The target is the UPF0102 protein GCM10007977_022110 from Dactylosporangium: MAESRAMTHHNQIVAGYGERLAGRYLVSQGLVILDRNWLTPRGELDLIARDGPDVVFVEVKTRRSVRYGGPAEAVVPSKARRVRRLALQWLASNDASYRNVRFDVVSILLSRPIAVQHLRGAF

The starting binder is a 123-residue nanobody: QVQLVESGGGLAKPGGSLRLSCVATGTVFRINALGWYRQAPGKDRELVAEITRRGSTNYADSVKGRFTISRDDAKNAVYLQMSDLKSEDTAVYYCNIRALIRFGRATFSLIYWGQGTRVTVSS

Predicted structure:
Amino acid sequence: MAESRAMTHHNQIVAGYGERLAGRYLVSQGLVILDRNWLTPRGELDLIARDGPDVVFVEVKTRRSVRYGGPAEAVVPSKARRVRRLALQWLASNDASYRNVRFDVVSILLSRPIAVQHLRGAF
Amino acid sequence: QVQLVESGGGLAKPGGSLRLSCVATGTVFRINALGWYRQAPGKDRELVAEITRRGSTNYADSVKGRFTISRDDAKNAVYLQMSDLKSEDTAVYYCNIRALIRFGRATFSLIYWGQGTRVTVSS
């Protein structure tokens, strides 16, 4: 029980750090962060950003260890469906016009230096 | 938007040769390393060969003396000349490009992967 709770809390800290790094990376690439960690009873959207006229929903994956060099894992279909549905809810509560909706993955490997993969339109 | 396009894979006989090519479409700034990885069925992806920005090369022990990596910066391309092919070289070969960027005080390694090109070596 306590060991399981400690692992869950540690994973949340690592995920939070990865999301902050992903946000900094996206800003460095010219995107504007619109929202972070948008919570609903049915789930969370990690990062929401604007890329020119487009809105981008970004799933962040953070890893500490290493089978070094592999590509970011794909978002499984059930997760992709959930994220798309949450994106519609976010759009409904944010009265702004966007040309397109895009779904990206940003993978963060906590190495030295920090390794980033950005999969535009991944799902 | 950067995409890596591999070509040159296919069927070869033992002792034969193939030349793999990978061309980056779009602009990739501050390339630090270019390389080839491979993944055989049921195995982890492994480094085959890598060439750094300054021209240093690194080869897996299993391919030393048989494979040669090279690059063409004008074409944003990396090549793998494969000679004296063996059945154990059968795998999907993936192009990899690593670029460094700095944002604030942080340095990030941007990682790009190709889709892969299959190499089959059989009698």

The site spans a target helix bearing Leu21, Arg24, Tyr25 and Ser28, a strand from Ile114 to His118, and a loop from Tyr68 to Pro71. The binder's CDR3 pairs with the strand through the backbones of Ser109 and Ile111, while its Phe108 and Leu110 lie against both helix and strand. Its framework residues Arg45 and Trp113 meet the loop.

Numbering is sequential along each chain, not by an antibody scheme. All structures and effects on binding are computed rather than measured. Each round mutates the best binder so far, called the template.

Problem 1. Does combining isoleucine in place of Leu100, tyrosine in place of Phe103, histidine in place of Arg105 and glycine in place of Ala106 sacrifice binding strength?

Solution. Yes, predicted strength falls, and the template stays. Binder Phe103 rests on target Arg24 and Ser28, while the other three residues make little or no contact. The variant cannot be placed reliably, and no single mutation can be blamed.

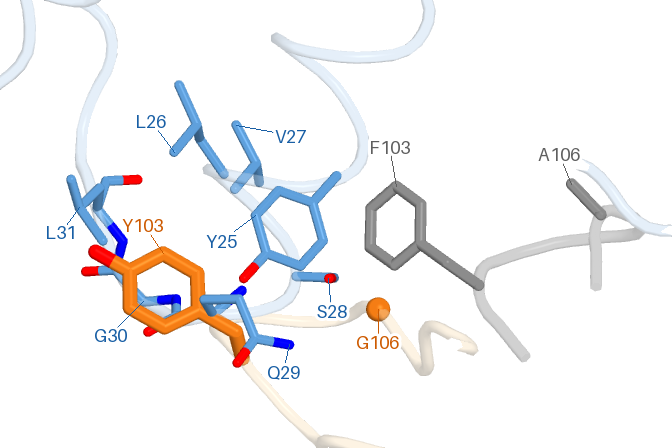
Tyrosine for Phe103 and glycine for Ala106, overlaid on the template's pose near target Val27 and Ser28, with old side chains gray, new ones orange and target residues blue. In every panel, a dashed line is a polar contact in that particular model; the description keeps to bonds found in a majority of the models.

Problem 2. Is a variant with methionine in place of Ser109 likely to gain or lose affinity?

Solution. It is predicted to gain, and becomes the template. Methionine keeps serine's backbone hydrogen bonds to target Ile114 and Val116 and its contact with Ala115, and also reaches Pro113. Binder Phe108 picks up target Tyr25. The longer, nonpolar side chain probably covers more of the strand's hydrophobic surface.

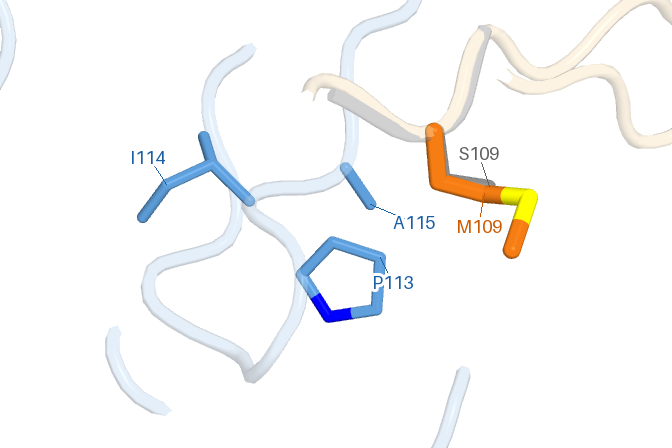
Methionine for Ser109, beside target Pro113, Ile114 and Ala115.

Problem 3. With glutamine in place of Asn96, tryptophan in place of Phe103, lysine in place of Phe108 and valine in place of Leu110, is binding diminished?

Solution. Yes, predicted binding is greatly diminished. In the template, Phe108 and Leu110 share target Tyr25 and Val116, Phe103 meets target Val27 and Ser28, and Asn96 has no lasting contact. No dependable pose emerges for the variant. A lysine charge in the hydrophobic patch is a plausible cause, though not isolated here.

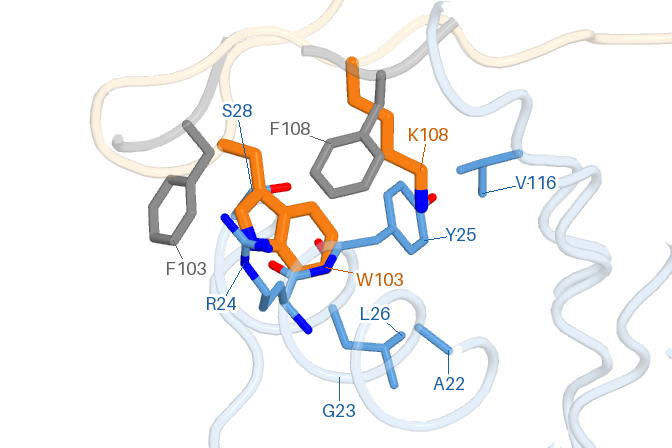
Lysine for Phe108 and tryptophan for Phe103, overlaid on the template's pose near target Arg24, Tyr25, Ser28 and Val116.

Problem 4. Does tyrosine in place of Phe29 undermine what the template does well?

Solution. No, it is predicted to build on it, and is kept. This CDR1 phenylalanine has no stable contact, whereas tyrosine grazes target Gln29. The added hydroxyl may suit that polar amide, although so light a touch is thin evidence.

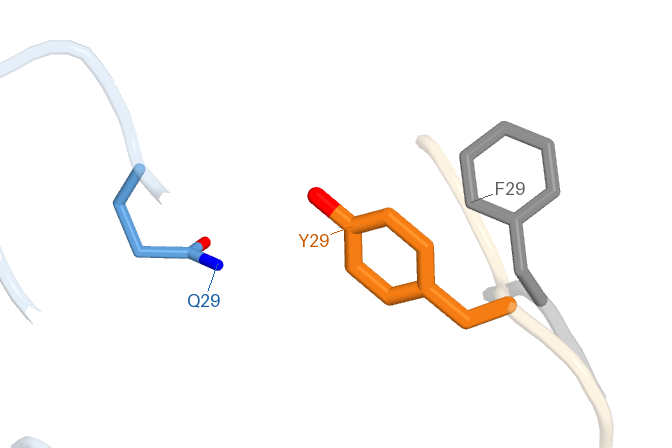
Tyrosine for binder Phe29, beside target Gln29.

Problem 5. Briefly, what does phenylalanine in place of Leu100 do to binding?

Solution. It severely impairs predicted binding. The leucine only brushes target Pro113, yet the variant finds no reliable pose. The contacts do not explain this; perhaps the ring disturbs the shape of CDR3.

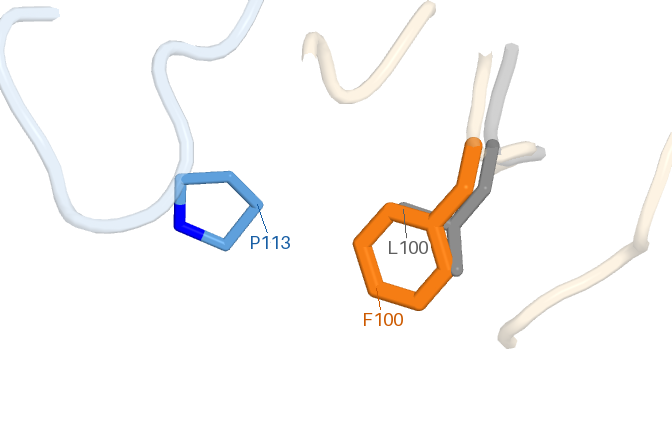
Phenylalanine for Leu100, near target Pro113.

Problem 6. Given threonine in place of Leu100, serine in place of Ile101, tyrosine in place of Phe108 and valine in place of Ile111, is complex formation favoured or disfavoured?

Solution. It is computed to be disfavoured, and the binder sits differently. Its residue 108 leaves the patch around target Tyr25 to hydrogen-bond with Gln117 and the Gly70 backbone. Binder Ser101 bonds to target Tyr68, and the backbone of binder residue 111 switches from target Val116 to Ile114. The new polar contacts apparently do not repay the loss of the original arrangement.

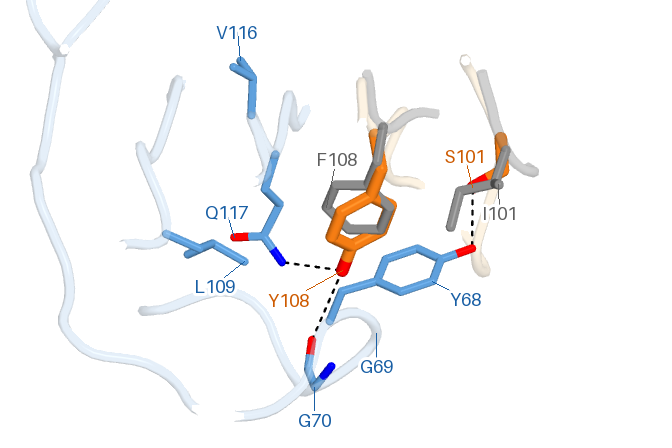
Tyrosine for Phe108 and serine for Ile101 near target Tyr68, Gly70 and Gln117, with the template overlaid on the variant's pose.

Problem 7. Does combining phenylalanine in place of Tyr29, asparagine in place of Leu100, leucine in place of Phe108 and phenylalanine in place of Met109 sacrifice binding strength?

Solution. Yes, predicted strength drops sharply. The pose shifts, and binder residue 108 keeps target Ile114 but loses Arg24, Tyr25 and Val116. Binder Phe109 preserves the strand pairing without methionine's contact with target Pro113, and residues 29 and 100 of the binder lose their light touches. Thinner packing may be responsible, but the four effects cannot be separated.

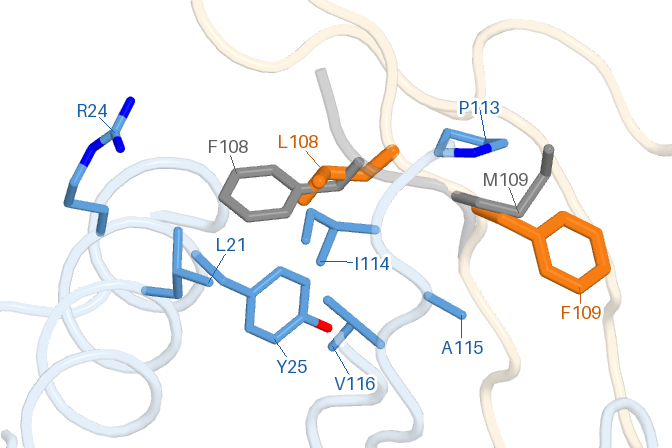
Phenylalanine for Met109 and leucine for Phe108, near target Tyr25, Pro113, Ile114 and Val116.

Problem 8. Is a variant with alanine in place of Leu100, tyrosine in place of Arg105, isoleucine in place of Phe108 and valine in place of Leu110 likely to gain or lose affinity?

Solution. It is expected to lose affinity. In a shifted pose, binder residue 108 gives up target Arg24, and binder residue 110 gives up target Val116. The new Ala100 and Tyr105 make no lasting contact. Smaller side chains probably fill the space between helix and strand less well, despite gains elsewhere, such as a hydrogen bond from binder Trp113 to target Gln117.

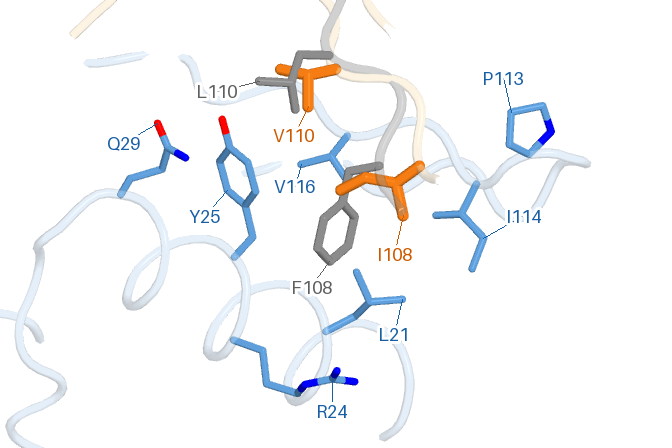
Isoleucine for Phe108 and valine for Leu110, near target Arg24, Tyr25, Ile114 and Val116.

Problem 9. With tyrosine in place of Phe108 alone, is binding diminished?

Solution. No, predicted binding is about the same, so the template stays. The pose changes, however. As in round 6, tyrosine trades the patch around target Tyr25 for Tyr68 and hydrogen bonds with Gln117 and the Gly70 backbone. Its hydroxyl may prefer these polar partners.

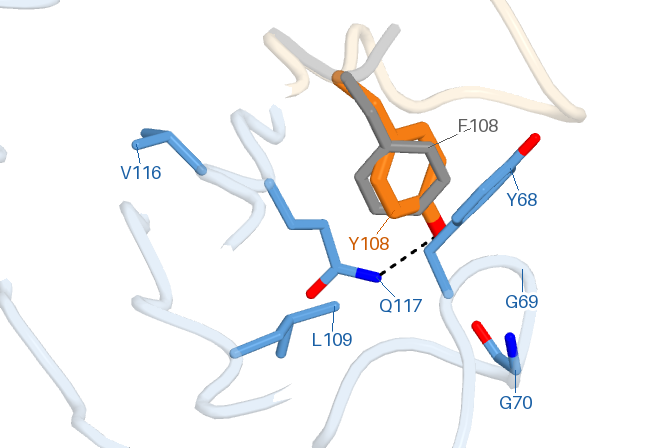
Tyrosine for Phe108 near target Tyr68, Gly70 and Gln117, with the template overlaid on the variant's pose.

Problem 10. Does tyrosine in place of Arg105 undermine what the template does well?

Solution. Yes, it is predicted to undermine it badly, leaving no trustworthy pose. The arginine merely skims target Arg24, so contacts do not explain the loss. The same mutation is part of a milder loss in round 8, suggesting that its neighbours matter.

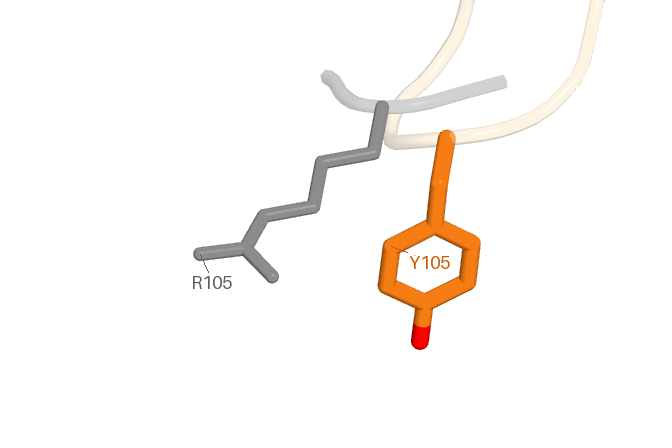
Tyrosine for Arg105, overlaid on the template's pose, with no target residue near enough to draw.

Problem 11. Briefly, what does glutamate in place of Phe108 do to binding?

Solution. It greatly impairs modelled binding. The ring lies against target Arg24, Tyr25, Ile114 and Val116, whereas the glutamate variant has no convincing placement. Even with that arginine nearby, burying a carboxylate in a mostly nonpolar patch is probably too costly.

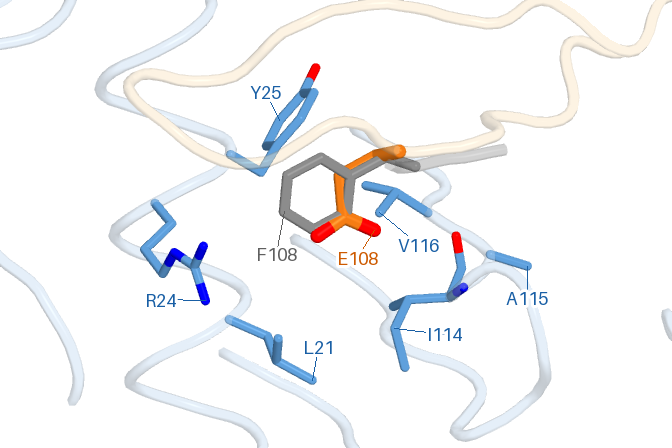
Glutamate for Phe108, overlaid on the template's pose near target Arg24, Tyr25, Ile114 and Val116.

Problem 12. Given proline in place of Ile111, is complex formation favoured or disfavoured?

Solution. It is predicted to be disfavoured. Isoleucine touches target Tyr68, Ala115 and Gln117 and pairs with the Val116 backbone. Proline ends up against target Val101 and Phe103 in a different pose. Lacking an amide hydrogen, it probably cannot sustain the strand pairing.

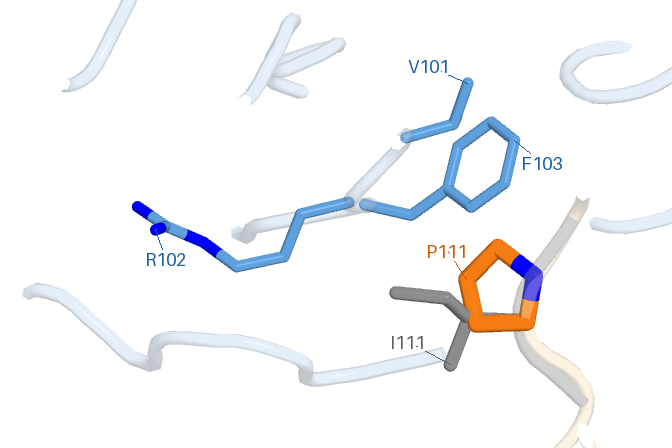
Proline for Ile111 near target Val101, Arg102 and Phe103, with the template overlaid on the variant's pose.

Problem 13. Does valine in place of Phe108 sacrifice binding strength?

Solution. Yes, computed strength falls. Valine retains target Val116 but loses Arg24, Tyr25 and Ile114. Being hydrophobic seems insufficient here without the length to span helix and strand.

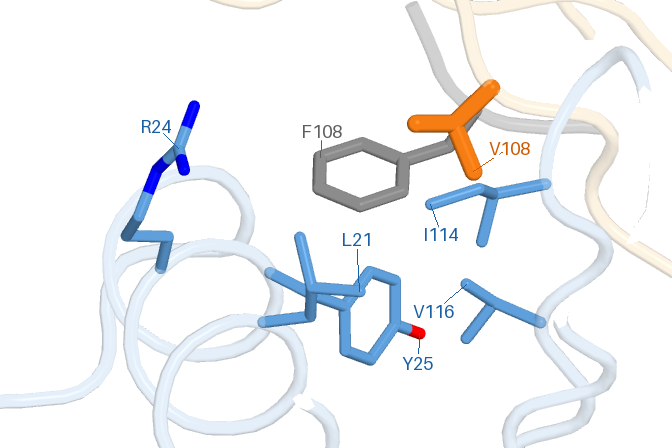
Valine for Phe108, near target Arg24, Tyr25, Ile114 and Val116.

Problem 14. Is a variant with valine in place of Ala106 likely to gain or lose affinity?

Solution. It is expected to gain, and becomes the template. Alanine hardly reaches target Arg24, while valine settles against it. Binder Thr107 gains a backbone hydrogen bond with target Ile114, though binder Ile111 loses target Ala115. The added bulk may steady the loop as it enters the paired strand.

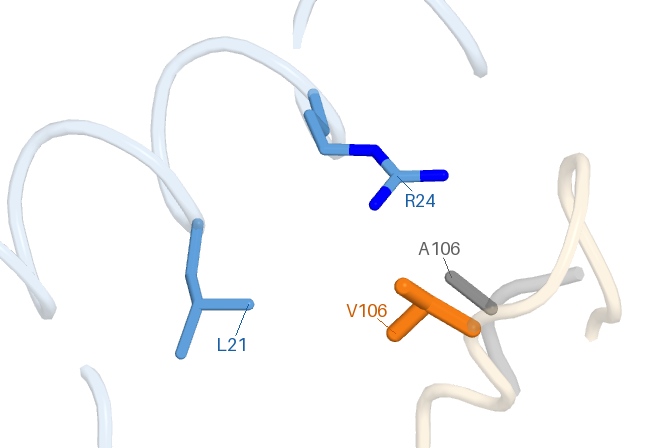
Valine for Ala106, beside target Leu21 and Arg24.

Problem 15. With isoleucine in place of Leu100, valine in place of Ile101, leucine in place of Val106 and valine in place of Ile111, is binding diminished?

Solution. No, predicted binding roughly holds, and the template stays. These conservative mutations preserve most contacts, including the backbone bond from binder residue 111 to target Val116. Binder Leu106 adds target Leu21, while binder Thr107 loses its bond to target Ile114, changes that may cancel.

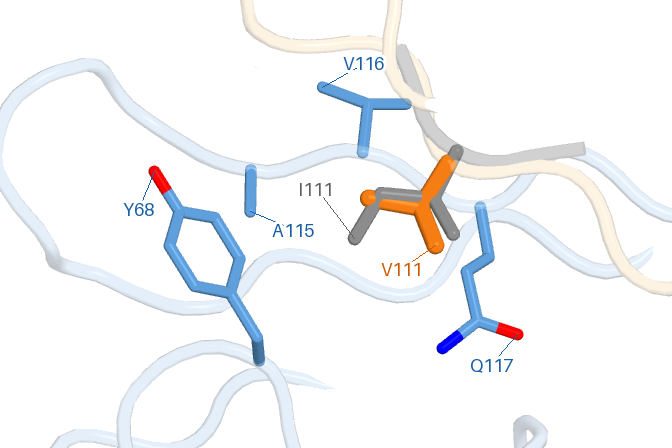
Valine for Ile111, near target Tyr68, Ala115, Val116 and Gln117.

Problem 16. Does combining glutamate in place of Asn32, leucine in place of Ile101, leucine in place of Phe103 and proline in place of Gly104 undermine what the template does well?

Solution. No, it is predicted to build on it, and all four are kept. The backbone hydrogen bond to target Arg24 passes from binder residue 103 to Pro104. Binder Leu103 keeps target Ser28 but loses Val27. The binder's Leu101 remains marginal, and its Glu32 has no stable contact. Proline may stiffen the turn, but no mutation can be credited alone.

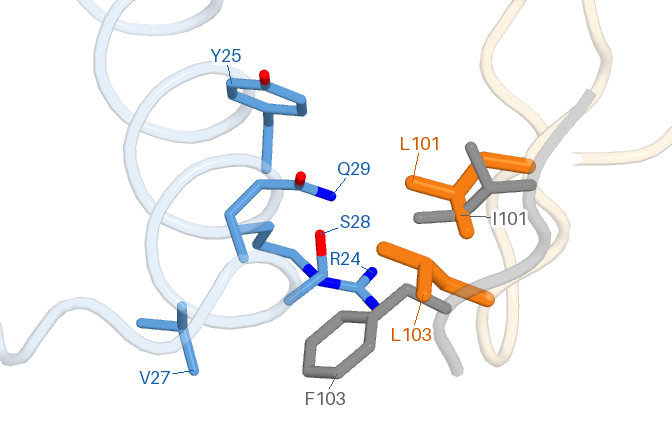
Leucines for Phe103 and Ile101, near target Arg24, Val27, Ser28 and Gln29.

Problem 17. Briefly, what does aspartate in place of Ala99 do to binding?

Solution. It improves predicted binding and is carried forward. Neither residue at this CDR3 position touches the target consistently, so the contacts offer no explanation.

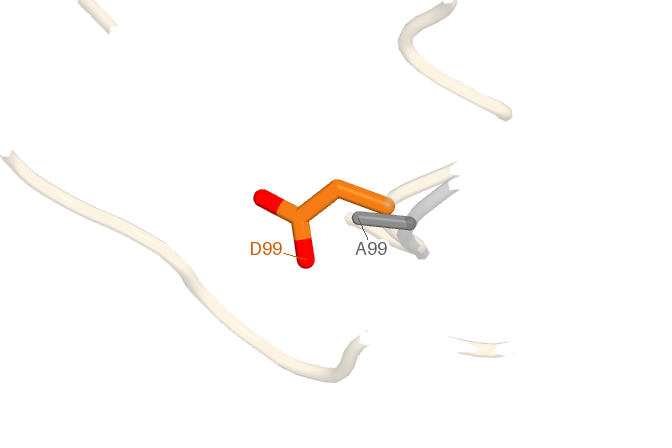
Aspartate for Ala99, with no target residue near enough to draw.

Problem 18. Given leucine in place of Phe108, is complex formation favoured or disfavoured?

Solution. Neither; predicted formation is about the same, and the template stays. Leucine keeps target Tyr25, Ile114 and Val116 but loses Leu21 and Arg24. Binder Leu103 picks up target Arg24, while binder Thr107 loses its backbone bond. Unlike valine, leucine appears long enough to bridge helix and strand, at least in this template.

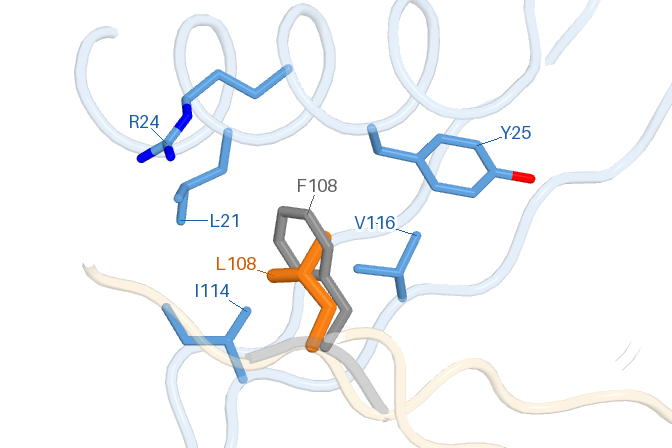
Leucine for Phe108, near target Leu21, Arg24, Tyr25, Ile114 and Val116.

The best design comes from round 17 and is predicted to bind far better than the start, with a confidently modelled interface. It carries the new residues Tyr29, Glu32, Asp99, Leu101, Leu103, Pro104, Val106 and Met109: QVQLVESGGGLAKPGGSLRLSCVATGTVYRIEALGWYRQAPGKDRELVAEITRRGSTNYADSVKGRFTISRDDAKNAVYLQMSDLKSEDTAVYYCNIRDLLRLPRVTFMLIYWGQGTRVTVSS

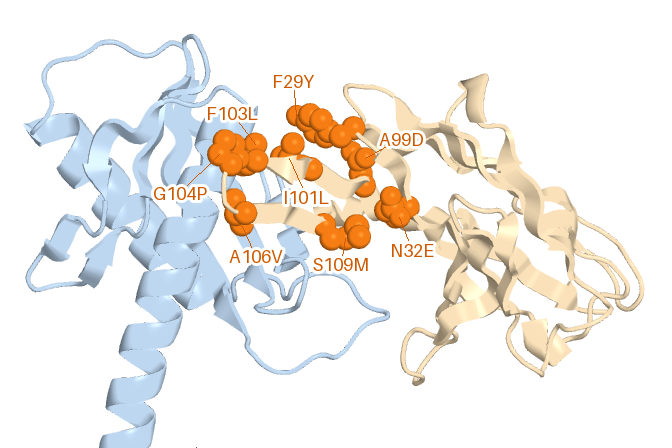
The final complex, with the target pale blue, the binder pale orange and side chains that differ from the start as orange spheres.

The predictions favour a CDR3 that pairs its backbone, at positions 107, 109 and 111, with target Ile114 and Val116. Binder position 108 suits a large nonpolar side chain, phenylalanine or leucine, which joins Leu110 in covering target Tyr25 and Val116. Methionine is favoured at binder position 109, against target Pro113, and isoleucine or valine fits binder position 111. Around this core, binder Val106 helps near target Arg24, binder Tyr29 hydrogen-bonds to target Gln29 in the final model, and framework Arg45 and Trp113 cover target Gly69 and Pro71.

In the binder, the predictions argue against a charged or short side chain at 108, proline at 111, phenylalanine at 100 and tyrosine at 105. Tyrosine at 108 changes the pose without a predicted gain. Positions 99, 100 and 105 hardly meet the target yet alter predicted binding, so even CDR3 residues with little contact are best tested one at a time.